# Side-chain replacements in a nanobody against a bacterial protein

The target is a bacterial large polyvalent protein associated domain-containing protein, possibly just one domain of it.

Target sequence: MKDERGLYYHPFPQNTHVRMYVRETGEGTCFRLWNSDDPNLWEEHGWVSYDAIRQASAMYKGEGFNPNEAYDIEVARELLRKTS

Starting nanobody, numbered sequentially rather than by an antibody scheme: DVQLQASGGGSVQAGGSLRLSCVASQNVYSFLIVGWYRQVPGSQRERVALISVNIEKYAGSVEGRFTISRDNAKNSIYLQMNNLKPEDSAVYYCRAVRSGTYWGQGTQVTVSS

Predicted structure:
Amino acid sequence: MKDERGLYYHPFPQNTHVRMYVRETGEGTCFRLWNSDDPNLWEEHGWVSYDAIRQASAMYKGEGFNPNEAYDIEVARELLRKTS
Amino acid sequence: DVQLQASGGGSVQAGGSLRLSCVASQNVYSFLIVGWYRQVPGSQRERVALISVNIEKYAGSVEGRFTISRDNAKNSIYLQMNNLKPEDSAVYYCRAVRSGTYWGQGTQVTVSS
């Protein structure tokens, strides 16, 4: 999907107010969180590279939600391939 | 549901230190953003420190004095506050973000000159 902020997908399918924006940079694929109900998140999250996300995921040791489920690299690459 | 419980506030003399703790009901690395905010009566809640994924960000007024951290084993987010000043007096709130935004209850910090 695409809007004025760029390419995005819904990381939480039951809450379409949340969008995960994607872009390709010299640092690789980057992600940025947006929520229409909390617009400050755009600045608080900022653009974060997939390498930084992998590092944070390696620290995850709990059950249930896995942060890699929100940052879907395969969806991001497909969006970037299709519309780039 | 995510629950956050903040503690560690109290009264301290200027120049002193405090460490705030926020225990989460879920792993603190499962959130996209974790952070600490503060509010003085009559003002808007302001950002103090946050971690976006693995990137630390600080308000200019606390940079070099405050340190945010996470402890995976204890499901906790910390704010180490050094060289405290009277203008640091506020109610401090922890925050976590995933599909929604979750707030802890406030903990009062009072710095006397």

All structures and outcomes here come from computational prediction, not laboratory measurement.

1. With Arg98→Ile in the binder's CDR3, predicted binding is about the same. Arginine lies against target Phe12 and Phe65, whereas isoleucine keeps only Phe12, and binder Leu32 picks up target Pro67. Nonpolar surface may matter more here than positive charge. The starting design remains the best design so far.

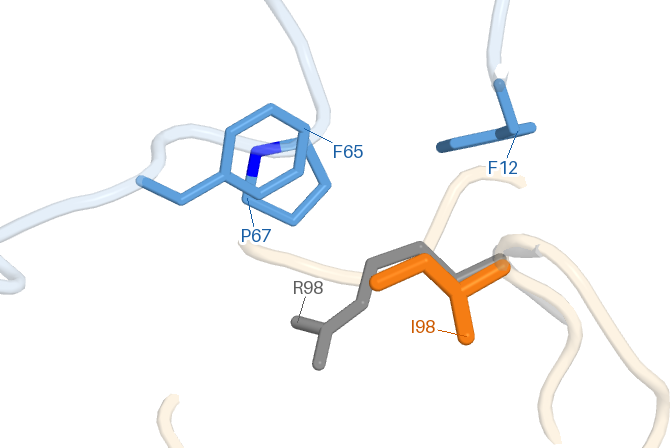
Arg98→Ile near target Phe12, Phe65 and Pro67, with the old side chain gray, the new one orange and target residues blue. In every panel, a dashed line is a polar contact in that particular model; only those that persist from model to model count as bonds in the text.

2. Ser99→Tyr, also in CDR3, is expected to give a weaker binder and is dropped. Either residue touches target Phe12 and hydrogen-bonds through its backbone to target Asn15. Farther away, binder Arg47 loses its salt bridge to target Glu44, and Asn72 its hydrogen bond to the target's Met59 backbone. The bulky ring may shift how the nanobody sits.

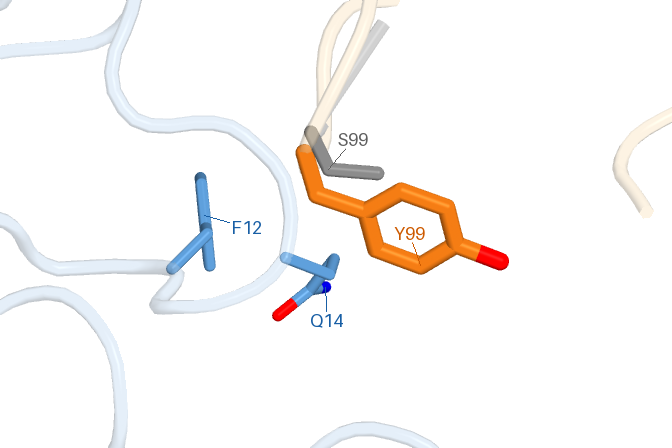
Ser99→Tyr beside target Phe12 and Gln14.

3. The CDR2 mutant Ser52→Val is expected to be a stronger binder. Serine hydrogen-bonds to the backbone of target His45 and rests against that residue. Valine keeps the packing, while binder Lys57 takes over the hydrogen bond. Adding nonpolar surface without stranding a polar group plausibly outweighs some packing lost elsewhere. This becomes the best design so far.

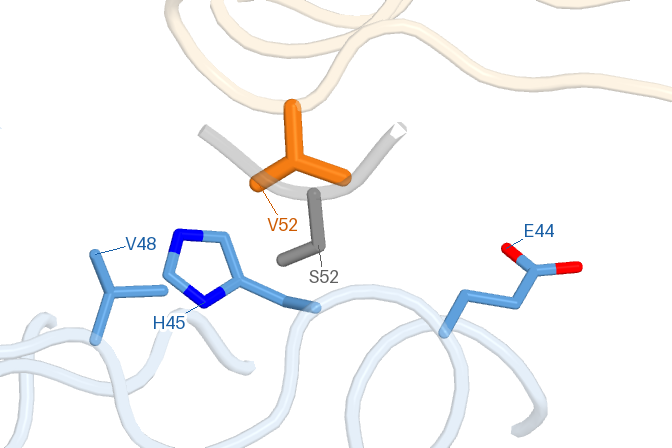
Ser52→Val with target Glu44, His45 and Val48.

4. Combining Val52→Arg and Asn54→Gly in CDR2 with Ser99→Asp leaves expected binding essentially unchanged. Arg52 reaches target Val48 and bonds to the His45 backbone in place of binder Lys57. Gly54 gives up most of asparagine's contact with target Ala56, and Asp99 keeps serine's contacts. Gains and losses may cancel, and none of these replacements is kept.

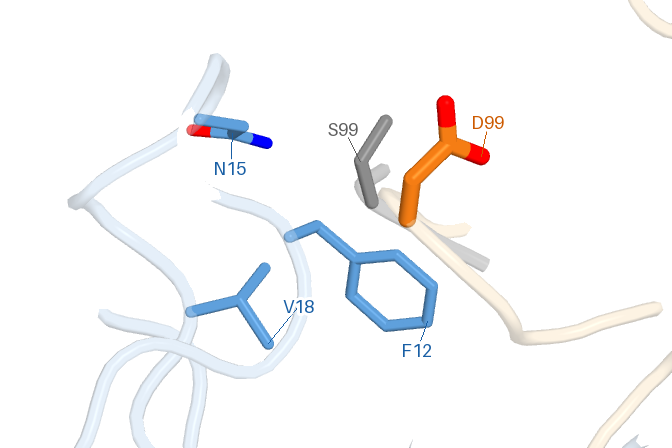
Ser99→Asp near target Phe12, Asn15 and Val18.

5. Tyr29→Phe in CDR1 makes no appreciable difference to predicted binding. Either ring lies against target Tyr60, which suggests that the hydroxyl contributes little. The best design so far retains tyrosine.

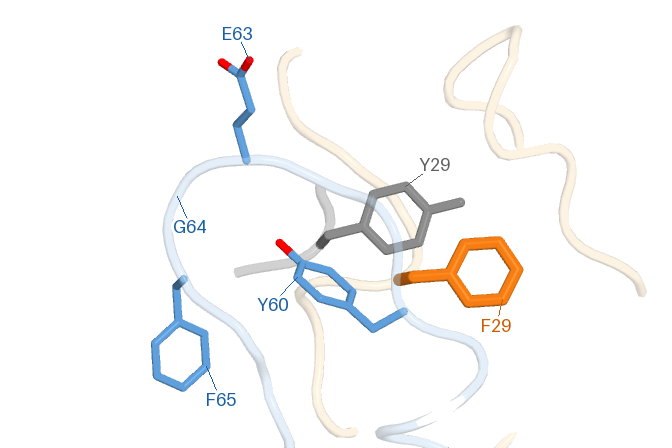
Tyr29→Phe with target Tyr60, Glu63 and Phe65.

6. A much weaker binder is expected from Leu32→Tyr in CDR1, Asn54→Phe and Arg95→His in CDR3, and they are discarded. The mutant cannot be placed on the target reliably, so its contacts are unknown. Beforehand, Leu32 nestles among target Phe12, Leu33, Ala70 and Tyr71, Asn54 touches target Ala56, and Arg95 forms salt bridges with target Asp38 and Glu44. Larger rings could crowd the interface, and short, mostly neutral histidine is a poor substitute for arginine, but the cause is unresolved.

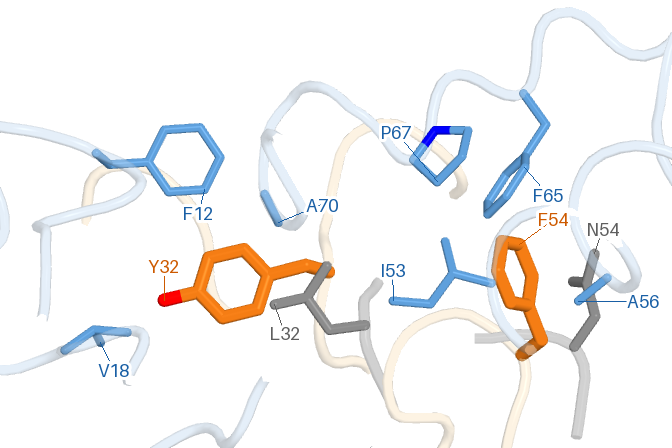
Leu32→Tyr and Asn54→Phe with target Phe12, Ala56, Phe65 and Ala70.

7. Leu50→Asn and Val53→Phe in CDR2, together with Arg98→Leu, are expected to weaken binding greatly. Asn50 adds a hydrogen bond to target Glu44, and Leu98 still touches target Phe12. Phe53 extends valine's contacts with target Ile53 and Tyr71 to Ala56 and Phe65. However, binder Leu32 leaves target Leu33, and framework Tyr37 loses its bond to Glu44. The new ring may displace its neighbors, and the set is not kept.

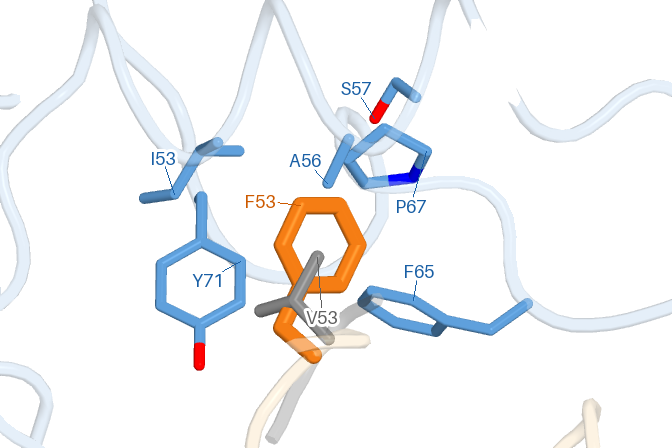
Val53→Phe among target Ile53, Ala56, Phe65 and Tyr71.

8. With Leu50→Asn, Ser99→Glu and the CDR3 replacement Thr101→Ser, the nanobody is expected to be a stronger binder. Asn50 trades nonpolar contact with target Glu44 for a hydrogen bond, which suits a carboxylate. Glu99 preserves the contacts with target Phe12 and Asn15. Ser101 loses threonine's bond to target Asp38, and binder Arg47 loses its salt bridge to Glu44, so the contacts do not fully explain the gain. All three replacements enter the best design so far.

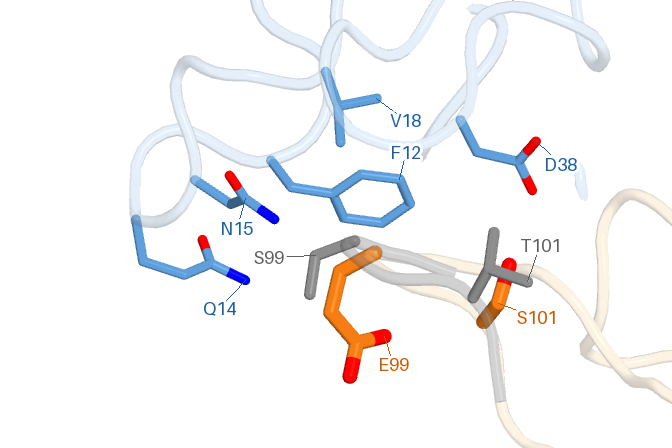
Ser99→Glu and Thr101→Ser near target Phe12, Asn15 and Asp38.

9. Tyr29→Val, Asn50→Leu and Val52→Pro yield what is expected to be a far weaker binder. Val29 and Pro52 still touch target Tyr60 and His45, respectively. Leu50 cannot hydrogen-bond to target Glu44, and binder Lys57 loses its bond to that residue's backbone. Proline might also distort CDR2 by restricting its backbone. The mutant is set aside.

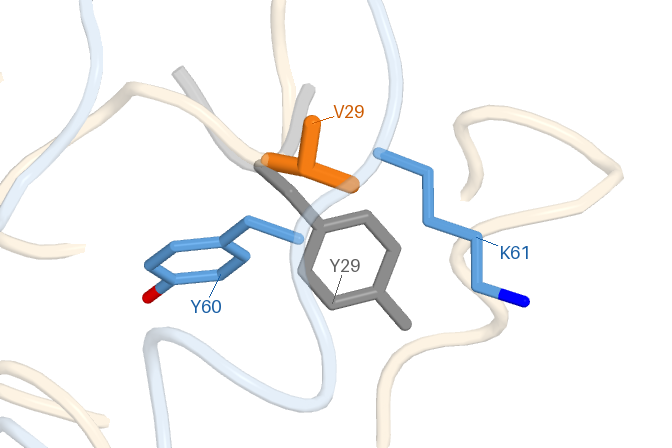
Tyr29→Val beside target Tyr60 and Lys61.

10. The mutant carrying Tyr29→Phe, Arg98→Gly and Glu99→Ala is expected to be a weaker binder and is not retained. Phe29 adds target Glu63 and Phe65 to its Tyr60 contact, and Ala99 keeps glutamate's contacts. Gly98, lacking a side chain, loses target Phe65 and only grazes Phe12. Uncovering those rings is a plausible cost, although it is not tested alone here.

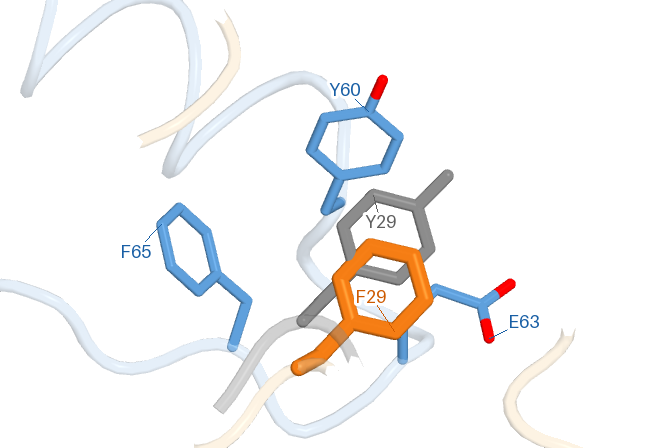
Tyr29→Phe with target Tyr60, Glu63 and Phe65.

11. Expected binding holds level with Asn27→Asp in CDR1, Tyr29→Phe and Asn54→Val. Aspartate lacks asparagine's amide donor, and the hydrogen bond to the target's Glu63 backbone disappears. Meanwhile, Phe29 adds target Met59, and Val54 spreads from target Ala56 to Ala52 and Gln55. The extra packing may offset the lost bond. The best design so far is unchanged.

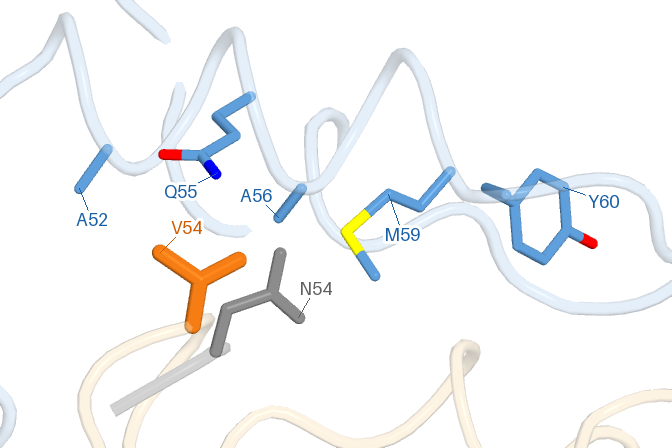
Asn54→Val against target Ala52, Gln55 and Ala56.

12. Leu32→Val, Asn54→Trp and Glu99→Leu are expected to make a much weaker binder. The shorter Val32 keeps target Tyr71 and meets Phe65, but loses Phe12, Leu33 and Ala70. Trp54 reaches target Met59, and Leu99 switches its backbone bond from target Asn15 to Asn35. Binder Val97 and Arg98 also leave target Leu41 and Phe12, respectively. An underfilled hydrophobic pocket and a shifted CDR3 could both contribute. Nothing is carried forward.

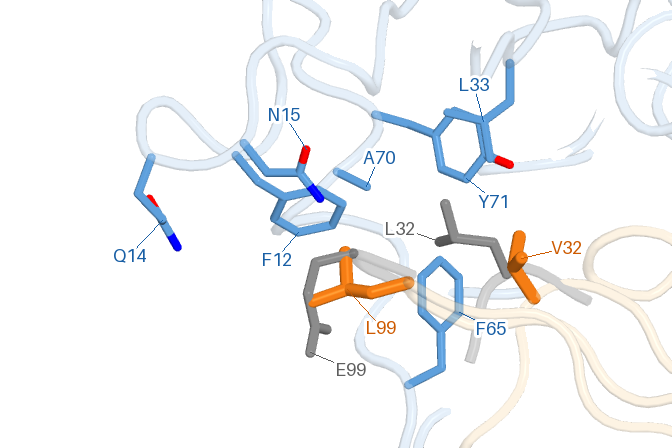
Leu32→Val and Glu99→Leu with target Phe12, Asn15, Leu33, Ala70 and Tyr71.

13. On its own, Arg98→Asn is expected to give a weaker binder, so arginine stays. Contact with target Phe65 vanishes and little remains with Phe12. Since isoleucine was tolerated in the starting design, lost charge is an unlikely sole explanation. Asparagine probably offers these rings too little nonpolar surface.

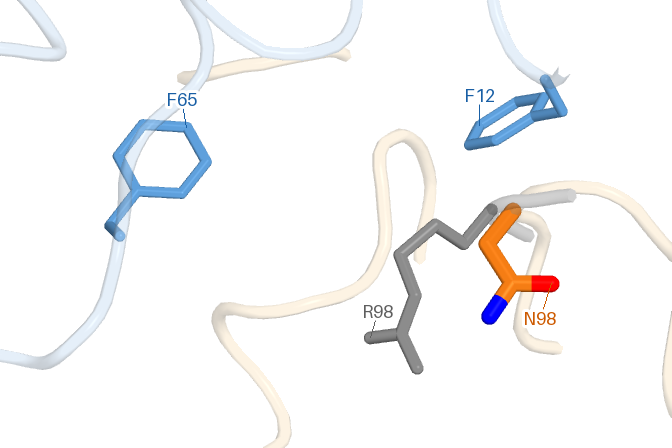
Arg98→Asn near target Phe12 and Phe65.

14. For Val52→Ile and Lys57→Arg in CDR2 plus Arg98→Asp, the expectation is a far weaker binder. Ile52 still meets target His45. Arg57 keeps lysine's bond to the His45 backbone but loses the one to Glu44. Asp98 largely withdraws from the target's aromatic rings, and binder Leu32 loses target Tyr71. The resemblance to mutant 13 points to aspartate as a possible contributor. These replacements are discarded.

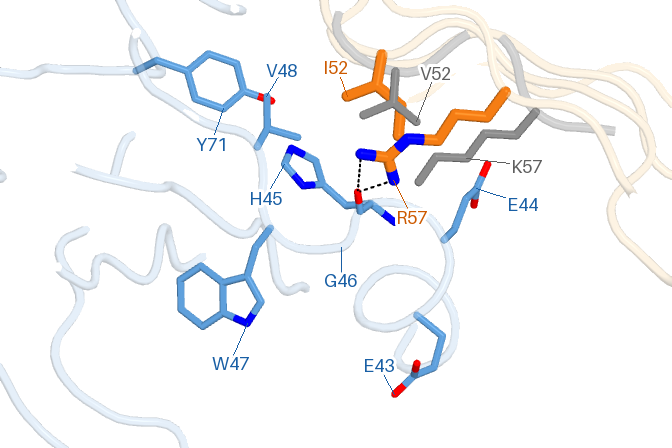
Lys57→Arg and Val52→Ile beside target Glu44, His45 and Val48.

15. Val52→Ala, Arg98→Pro and Glu99→Asp are expected to produce a markedly weaker binder and are left behind. Ala52 stays on target His45, but Pro98 loses target Phe65 and scarcely reaches Phe12. Asp99 lacks the backbone bond to target Asn15. Because aspartate kept that bond in mutant 4, the neighboring proline may be reshaping the loop.

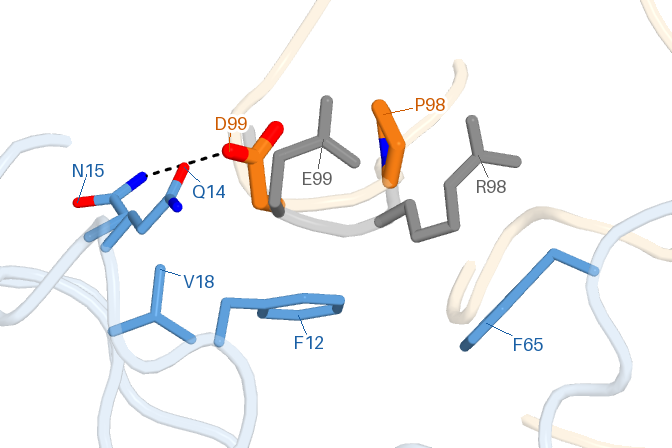
Glu99→Asp and Arg98→Pro with target Phe12, Asn15 and Phe65.

16. Together, Tyr29→Phe, Asn54→Ala and Arg95→Lys are expected to make a stronger binder. Phe29 now only brushes target Tyr60, Ala54 keeps contact with target Ala56, and Lys95 preserves the salt bridges to target Asp38 and Glu44. Binder Ser101 settles against Asp38, while Asn50 loses its bond to Glu44. Phe29 alone was neutral earlier, so alanine or lysine may fit better, but the contacts give no clear answer. This is now the best design so far.

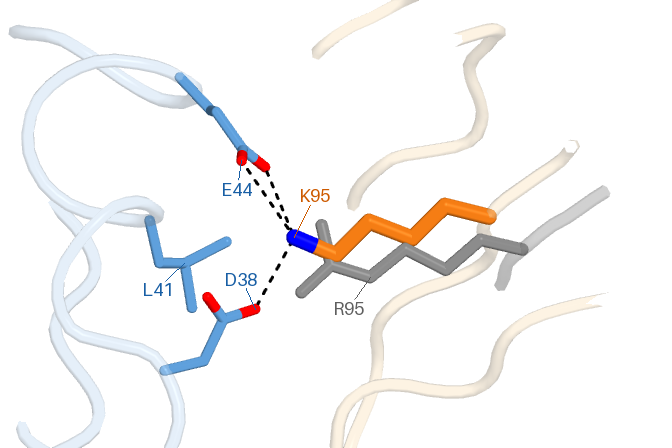
Arg95→Lys with target Asp38, Leu41 and Glu44.

17. With Phe31→Asp in CDR1, Ile55→Leu in CDR2 and Ser101→Arg, a much weaker binder is expected. Arg101 turns a hydrogen bond with target Asp38 into a salt bridge. Positions 31 and 55 have little target contact before or after, yet binder Leu32 loses target Leu33. Phe31 may help support the loop that presents Leu32. The new salt bridge does not ensure a gain, and the mutant is dropped.

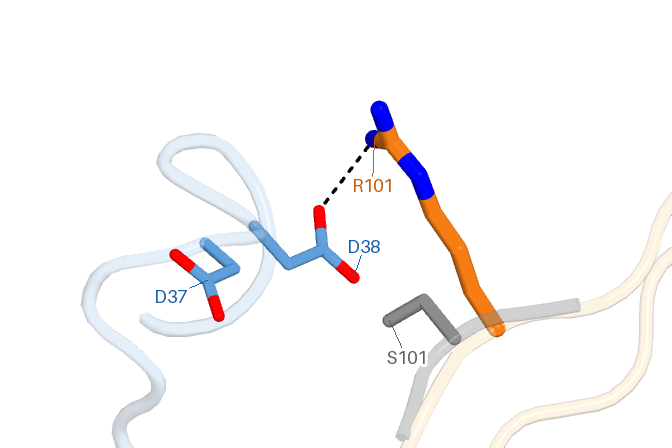
Ser101→Arg near target Asp37 and Asp38.

18. Ala54→Trp, Ile55→Tyr and the CDR3 replacement Val97→Leu are expected to give a far weaker binder. Trp54 adds target Gln55 to the Ala56 contact, Tyr55 settles on target Ala52, and Leu97 stays on target Leu41. Packing is lost between binder Tyr37 and target Glu44, and between binder Ser101 and target Asp38. The added bulk may disturb the fit at these acidic residues, though the contacts explain the drop poorly. None is kept.

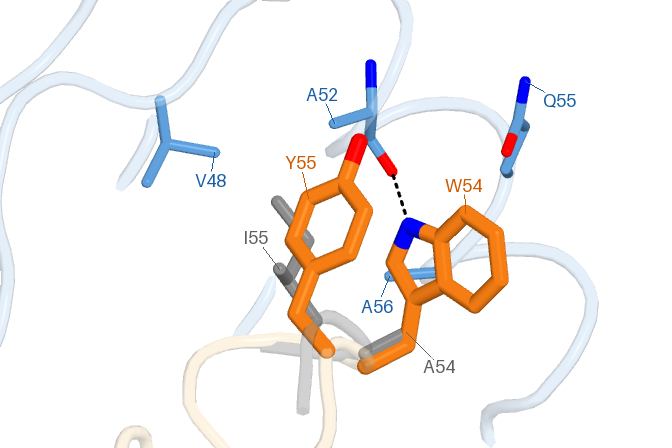
Ala54→Trp and Ile55→Tyr with target Val48, Ala52, Gln55 and Ala56.

19. The CDR1 replacements Leu32→Ile and Ile33→Glu, with Val53→Trp, are expected to leave a much weaker binder and are not adopted. Ile32 loses target Pro67 and Tyr71. Position 33 exchanges packing on target His45 for a negative charge near target Glu44. Trp53 leaves target Ile53 and Tyr71 for Tyr60, Pro67 and a hydrogen bond to Asn68. Charge repulsion and the uncovering of Tyr71 are both plausible costs.

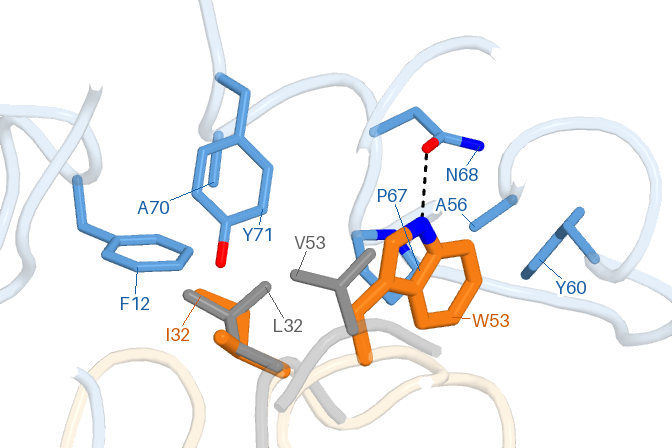
Leu32→Ile and Val53→Trp with target Phe12, Pro67, Asn68 and Tyr71.

The overall best design is mutant 16, which carries Tyr29→Phe, Leu50→Asn, Ser52→Val, Asn54→Ala, Arg95→Lys, Ser99→Glu and Thr101→Ser. Its interface is predicted with confidence, and it is expected to be a much stronger binder than the starting nanobody.

Final sequence: DVQLQASGGGSVQAGGSLRLSCVASQNVFSFLIVGWYRQVPGSQRERVANIVVAIEKYAGSVEGRFTISRDNAKNSIYLQMNNLKPEDSAVYYCKAVREGSYWGQGTQVTVSS

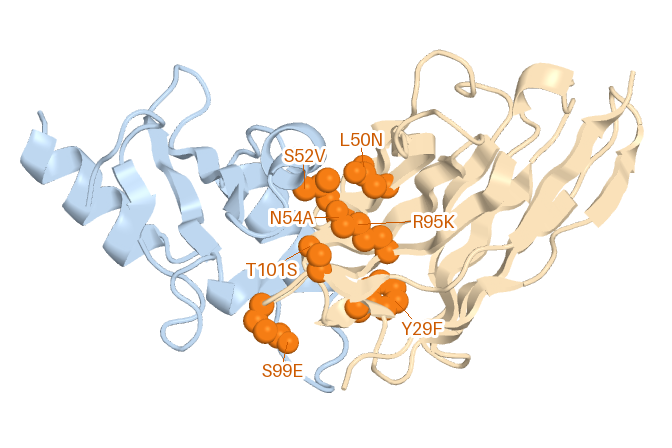
The final complex, with the target pale blue, the binder pale orange and side chains that differ from the start as orange spheres.

The predictions favor moderately sized hydrophobic residues on the target's nonpolar surface. Binder Leu32 sits among target Phe12, Leu33, Pro67, Ala70 and Tyr71, and binder Val53 covers target Ile53, Ala56 and Tyr71. Binder Ile33 and Val52 meet target His45, while Val97 meets target Leu41. Binder position 98 appears to need enough nonpolar surface to cover target Phe12, as the long chain of arginine provides.

Around target Asp38 and Glu44, the predictions favor a long, positively charged residue at binder position 95, supported by hydrogen bonds from Tyr37 and Ser101. Further bonds link binder Asn27 and Lys57 to the backbone of target Glu63 and His45, respectively, and the backbone of binder Glu99 to target Asn15.

The predictions disfavor asparagine at binder position 98 and tyrosine at 99, each tested alone. Less certainly, because the replacements came in groups, they argue against changing Leu32, large rings at 53 or 54, proline at 52, glycine, aspartate or proline at 98, and negative charge at 33 beside target Glu44.